# Changes to a minibinder against a Kiloniella PAS domain-containing protein

The target was a PAS domain-containing protein from Kiloniella.

Target sequence: MYLIDQARDHWNQLRADDHLPAKEDLDPINIPRLLGNSCLIDVLDGGTDFRYRIIGSAIQDISRAGQSGKKISEIDSQRHPSKIYDLFHTSVEGYCPQYTTLDYIGEDTRVGDIHIGVFPFATKETPEDVKFLWSVVEVNMN

Starting minibinder: DRREERRAQRFLRELIRFLRRERGPGPEIRQAAIWLYALHKNGDLDFEELQRRVRRLFRRARRIERRERRRRRRRRRRR

Here is the predicted structure of the unmutated complex.
């Protein structure tokens, strides 16, 4: 999990004294190699739903349909209950990164497994609330 | 005010033109610009912070292009 390891290291670099990093400090100029495999996700309804704001180009290329702007509650394979919901929800509840591996269910037959790391962020305005998730997806090809 | 509005419009046109380029400093720089624009549209960055970060990104893109041009010239001279 090379990309996910880089993301974990960056997330830890952004933290101060075990506090959540602020989403305002996640600057794409510092992580250019990760962006194509990244999603930015709004935390909604106190951590019970989530909305994709930005989907990196590598993830978009293997997705079944355009999912930018959608809530996971509107996506059959991701709404509660699902591994994706559990991943996001557990990261919010625990204030910590979470990781999983998923079977790929899209149409690109070159794709094998999908590894995901998710990293929680606060905002400068609300530093004790998880408002944002940065997810990094590694696509293992067959 | 009008002056700041004109600067904002000009900057946004330049940014949109950059995002529409098919050739440039690479997909990583383009993705970073898309991220910054999306954050601004969503209210997560104000315009001044967007400008500062995009200007840094454009400076990095120019440095990459200059390095690629120098490498090309050196390879041509060796032939």
């Amino acid at each position: 999990m090379y990309l996910i390891d880089q993301a974990r290291d960056h997330w830890n670099q952004l933290r101060a004294d075990d506090h959540l990093p602020a989403k305002e400090d996640l600057d794409p100029i510092n992580i250019p190699r990760l962006l194509g495999n990244s999603c930015l996700i709004d935390v909604l309804d106190g951590g019970t739903d989530f909305r994709y704001r930005i989907i990196g180009s590598a993830i978009q290329d293997i997705s079944r349909a355009g999912q930018s702007g959608k809530k996971i509650s509107e996506i059959d394979s991701q709404r509660h209950p699902s591994k994706i919901y559990d991943l996001f929800h557990t990261s919010v509840e625990g204030y910590c990164p979470q990781y999983t591996t998923l079977d790929y269910i899209g149409e690109d037959t070159r794709v094998g497994d999908i590894h995901i790391g998710v990293f929680p962020f606060a905002t400068k305005e609300t530093p004790e609330d998880v408002k944002f998730l940065w997810s990094v997806v590694e696509v293992n090809m067959n | 005010d009008r002056r700041e509005e004109r600067r904002a419009q000009r900057f946004l046109r330049e940014l949109i033109r950059f995002l529409r380029r098919e050739r440039g400093p690479g997909p990583e720089i383009r993705q970073a610009a898309i991220w910054l624009y999306a954050l601004h549209k969503n209210g997560d960055l104000d315009f001044e912070e967007l400008q500062r970060r995009v200007r840094r990104l454009f400076r990095r893109a120019r440095r990459i292009e200059r390095r690629e041009r120098r490498r090309r010239r050196r390879r041509r001279r060796r032939r």

All structures and binding outcomes here were predicted by computation, and none was measured.

## R53Y

R53Y improved predicted binding and became the template. Binder Arg53, in helix 3, had formed a salt bridge with target Asp27 and a hydrogen bond to the target's Glu24 backbone. Tyr53 instead packed against target Ile29, while binder Trp35 gained target Cys39. An aromatic ring may have suited this partly nonpolar patch better than a charge.

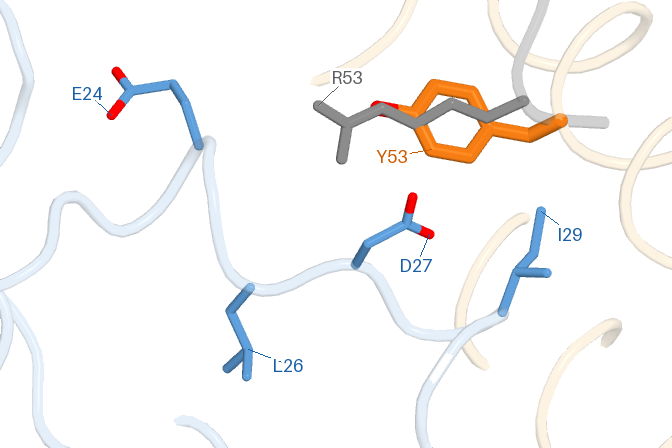
R53Y with target Glu24, Leu26, Asp27 and Ile29, showing the old side chain in gray, the new one in orange and target residues in blue. Here and below, any dashes link polar atoms that lie close in one sampled model; the text counts only contacts that most of the models share.

## E28Q

Introducing E28Q lowered predicted binding, so the template stayed. In binder helix 2, Gln28 lay against target Pro32 and Arg33 just as Glu28 had. Losing a negative charge beside the arginine was a plausible cause.

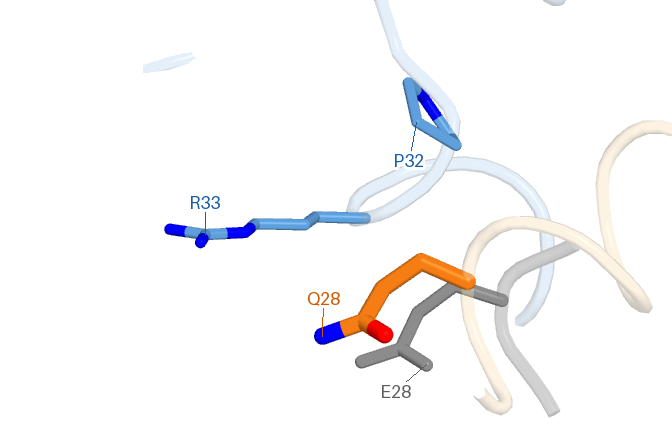
E28Q with target Pro32 and Arg33.

## P27Q and L36R

Under P27Q and L36R, the modelled interface became stronger, and both changes were kept. In binder helix 2, Gln27 hydrogen-bonded to target Ser57, where proline had made no lasting contact. Arg36 only grazed target Pro28, against which leucine had packed. The binder also shifted, its Arg7 reaching target Glu24 and Asp25. Neither change could be credited alone.

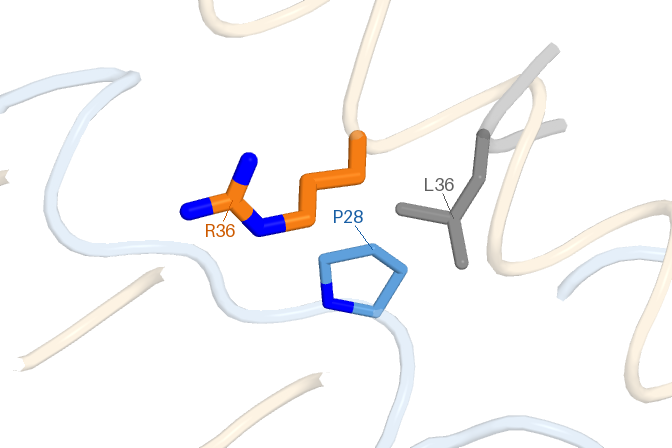
L36R with target Pro28.

## A32L and R77P

Comparing A32L plus R77P with the template, predicted binding favored the template. Binder Leu32 touched target Pro28 and Ile29, as alanine had, and position 77 made no stable contact before or after. Elsewhere, binder Arg10, Phe11 and Gln27 lost target Asp27, Ile29 and Ser57, respectively. The larger leucine or a proline disturbing helix 3 could have been responsible.

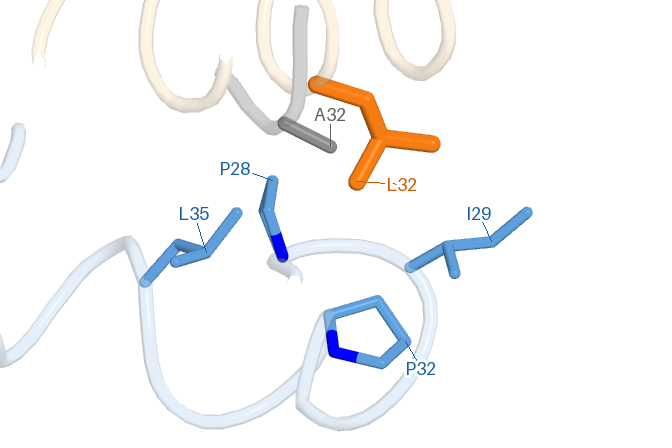
A32L with target Pro28, Ile29, Pro32 and Leu35.

## L39E and H40W

The L39E and H40W mutant was a loser for predicted binding and was dropped. Binder Leu39 had nestled against target Leu26, Pro28 and Leu40. In a shifted pose, Glu39 exchanged that packing for a salt bridge with target Lys23. Binder His40 had brushed the same lysine, while Trp40 found no regular partner. The ion pair perhaps repaid too little of the lost hydrophobic contact, though the changes were not separated.

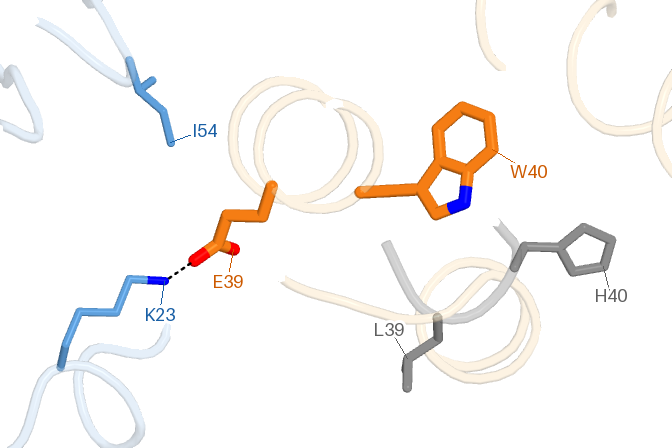
L39E and H40W with target Lys23 and Ile54, the old binder overlaid on the new pose.

## L39M

L39M sharply reduced predicted affinity and was discarded. Binder Leu39 had combined its nonpolar contacts with a backbone hydrogen bond to target Lys23, but with Met39 no binding mode could be modelled reliably. Methionine is also hydrophobic, so leucine's branched shape may have mattered.

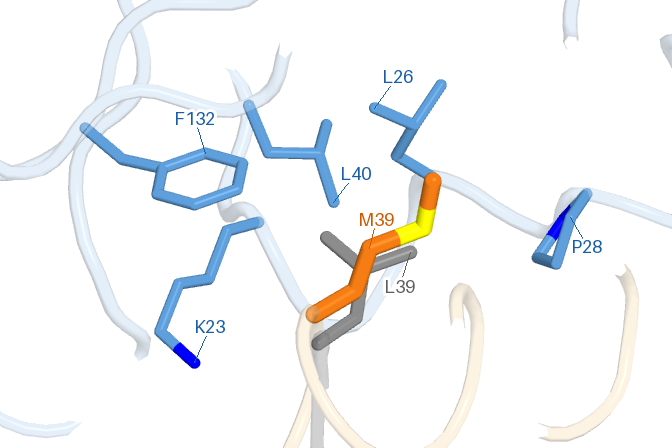
L39M with target Lys23, Leu26, Pro28, Leu40 and Phe132.

## Q31D, R36V and K41L

With Q31D, R36V and K41L, predicted binding improved, and the mutant became the template. All three sat in binder helix 2. Asp31 kept a hydrogen bond to target Ser57 and moved from target Leu35 to Gly36. Valine restored nonpolar packing on target Pro28, while Leu41 lost the backbone hydrogen bond that Lys41 had made to target Arg53. The pose moved, bringing binder Leu39 onto target Ile54. Better hydrophobic fit may have helped, but no change was isolated.

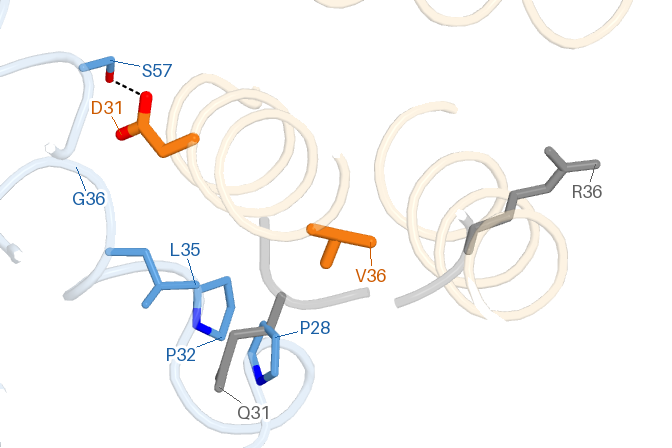
Q31D and R36V with target Pro28, Pro32, Leu35, Gly36 and Ser57, the old binder overlaid on the new pose.

## E28D

Introducing E28D left predicted binding about the same, and the template was retained. Binder Glu28 had rested on target Arg33, and Asp28 touched both that residue and target Pro32. Alongside the glutamine result, this suggested that charge mattered more than length here.

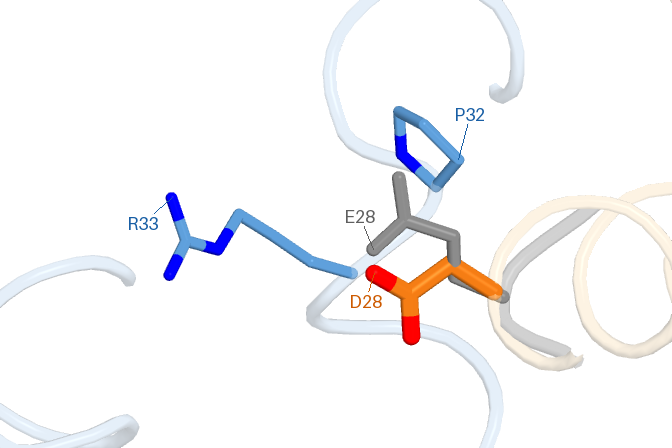
E28D with target Pro32 and Arg33.

## W35Q and R60I

Under W35Q and R60I, predicted binding became far weaker, and neither change was kept. Binder Trp35 had lain across target Pro28, Leu35, Ser38, Cys39, Leu40 and Ile54. Binder Arg60 had packed on target Ile29 and hydrogen-bonded to its backbone. The mutant had no dependable pose. Glutamine could hardly replace a broad indole ring, and an isoleucine side chain cannot donate a hydrogen bond, so either loss may have contributed.

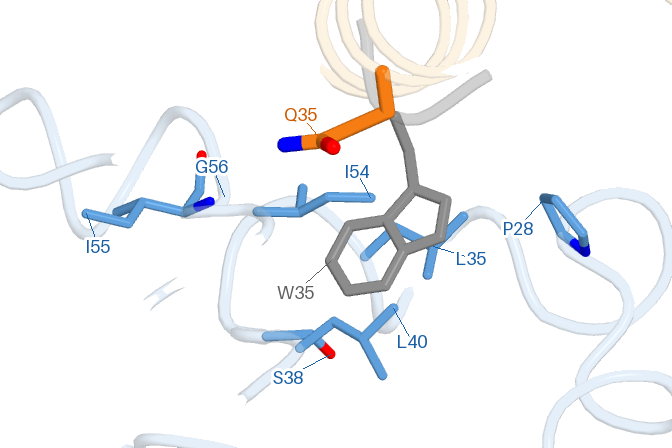
W35Q with target Pro28, Leu35, Ser38, Leu40, Ile54, Ile55 and Gly56, the mutant overlaid on the earlier pose.

## N42D

Between N42D and the template, the predicted advantage stayed with the template. Binder Asn42 had hydrogen-bonded to the backbone of target Arg53. Asp42 still packed on that arginine but traded the bond for a salt bridge. The amide, which can donate a hydrogen bond, was apparently worth more than the charge.

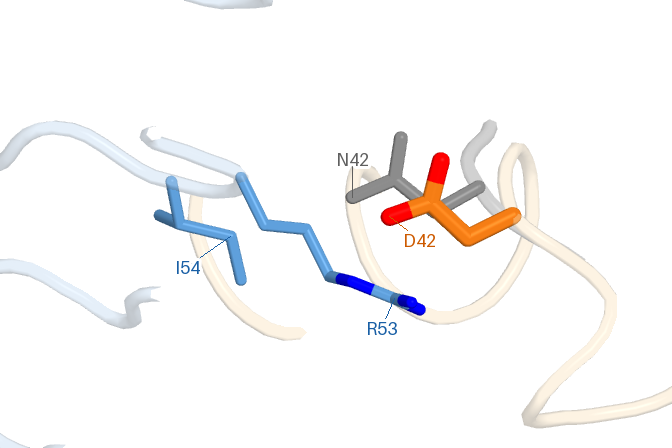
N42D with target Arg53 and Ile54.

## A32L

A32L alone was a winner for predicted binding and was carried forward. In this template, binder Ala32 had touched only target Pro32, whereas leucine reached target Pro28, Ile29 and Leu35. Filling that hydrophobic patch probably outweighed losses elsewhere, including binder Val36's contact with target Pro28. The earlier mutant containing A32L had both R77P and a different template, so either could explain the contrast.

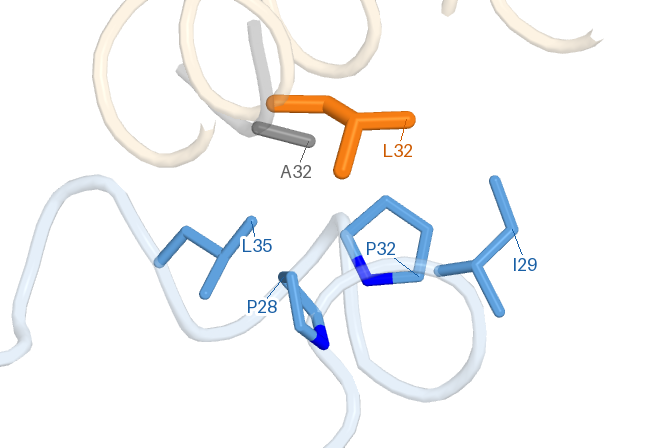
A32L with target Pro28, Ile29, Pro32 and Leu35.

## E28D, R67E and R79N

Together, E28D, R67E and R79N reduced predicted affinity and were set aside. Binder Glu28 now formed a salt bridge with target Arg33 and packed on target Pro32, while the shorter Asp28 kept only packing on the arginine. Binder positions 67 and 79 had no persistent target contact in either form. The lost bridge was only one possible cause.

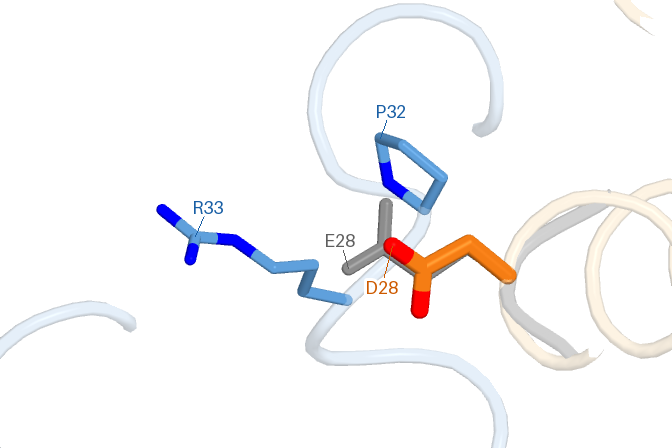
E28D with target Pro32 and Arg33.

## R79N

With R79N alone, predicted binding worsened, and the template stood. Neither arginine nor asparagine at the binder's C-terminus steadily touched the target, so contacts offered no explanation. The result did caution against blaming Asp28 for the preceding loss.

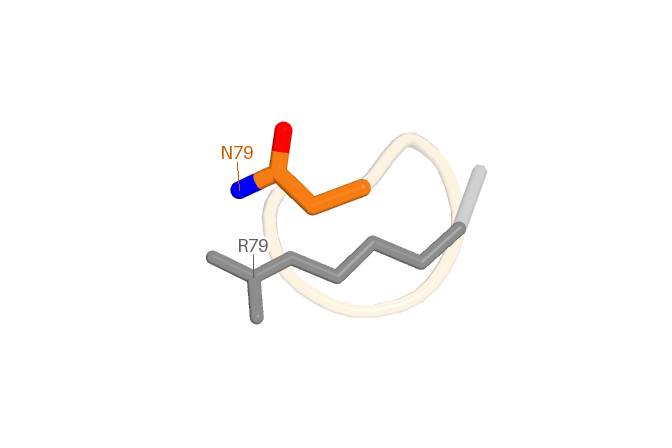
R79N, with no target residue near enough to be drawn.

## A38G

Introducing A38G left predicted binding essentially intact, and the template was unchanged. Binder Ala38, in helix 2, had packed on target Ile54, which glycine scarcely reached. Binder Tyr53 also lost its packing on target Asp27, and binder Arg60 its hydrogen bond to target Ile29. These losses apparently cost little.

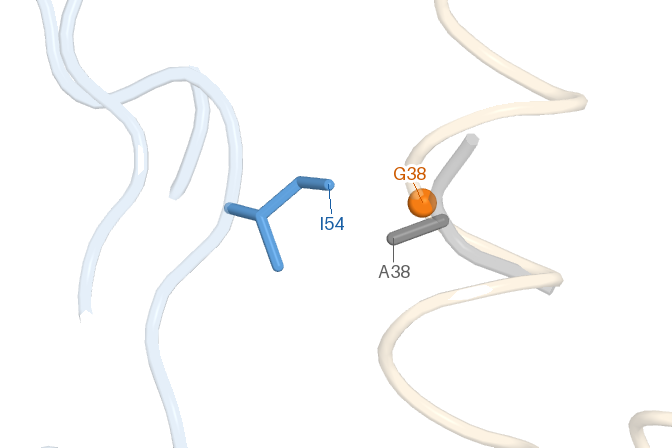
A38G with target Ile54.

## A38K

Under A38K, the modelled interface became neither clearly stronger nor weaker, so alanine stayed. Binder Lys38 preserved the contact with target Ile54, presumably through its aliphatic stem, while binder Asn42 lost a backbone hydrogen bond to target Arg53. Position 38 seemed tolerant of both size and charge.

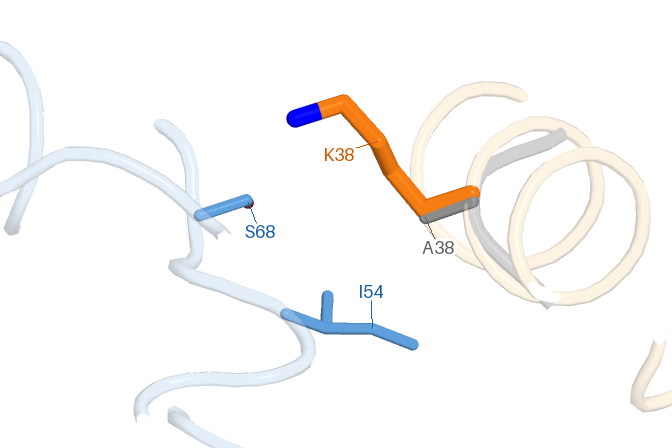
A38K with target Ile54 and Ser68.

## A38G and R70A

A38G plus R70A roughly tied with the template in predicted binding and was not adopted. The contacts changed as they had with A38G alone, including the looser approach to target Ile54. Binder position 70 had no regular target partner as arginine or alanine, consistent with its making little difference.

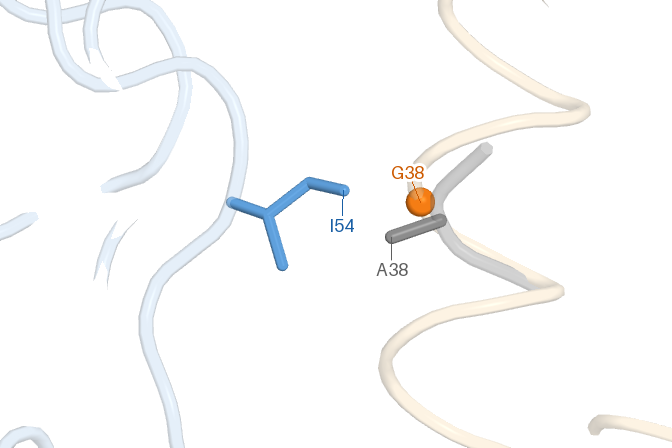
A38G with target Ile54.

## The final design

The best design was the template established by A32L. It differed from the start by P27Q, Q31D, A32L, L36V, K41L and R53Y, and had a confidently modelled interface and far better predicted binding.

Final sequence: DRREERRAQRFLRELIRFLRRERGPGQEIRDLAIWVYALHLNGDLDFEELQRYVRRLFRRARRIERRERRRRRRRRRRR

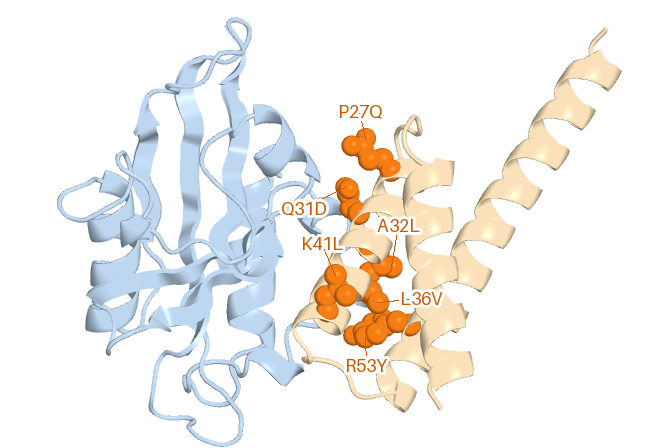
The final complex, with the target in pale blue, the binder in pale orange and side chains that differ from the start as orange spheres.

## What this target wants from a binder

The predictions favored a hydrophobic face on binder helix 2, with Trp35 spanning the target surface from Pro28 to Ile54, Leu32 against target Pro28, Ile29 and Leu35, and Leu39 on target Pro28 and Ile54. In binder helix 3, they preferred tyrosine to arginine at position 53, which ended up packing on target Pro28 and hydrogen-bonding to target Asp27. Binder Arg56 and Arg60 covered target Ile29.

Around this core, they favored an acid at binder position 28 near target Arg33, and asparagine at binder position 42 for the backbone of target Arg53. The best design also paired binder Asp31 with target Ser57 and binder Asp44 with target Lys23 and Arg53, though neither was tested alone. Binder position 38 accepted glycine, alanine or lysine.

The predictions argued against replacing binder Leu39, even with methionine, against removing binder Trp35 and Arg60 together, and, for reasons unexplained, against R79N. They also disfavored mutants that traded nonpolar packing at binder position 39, or the hydrogen bond at position 42, for a salt bridge.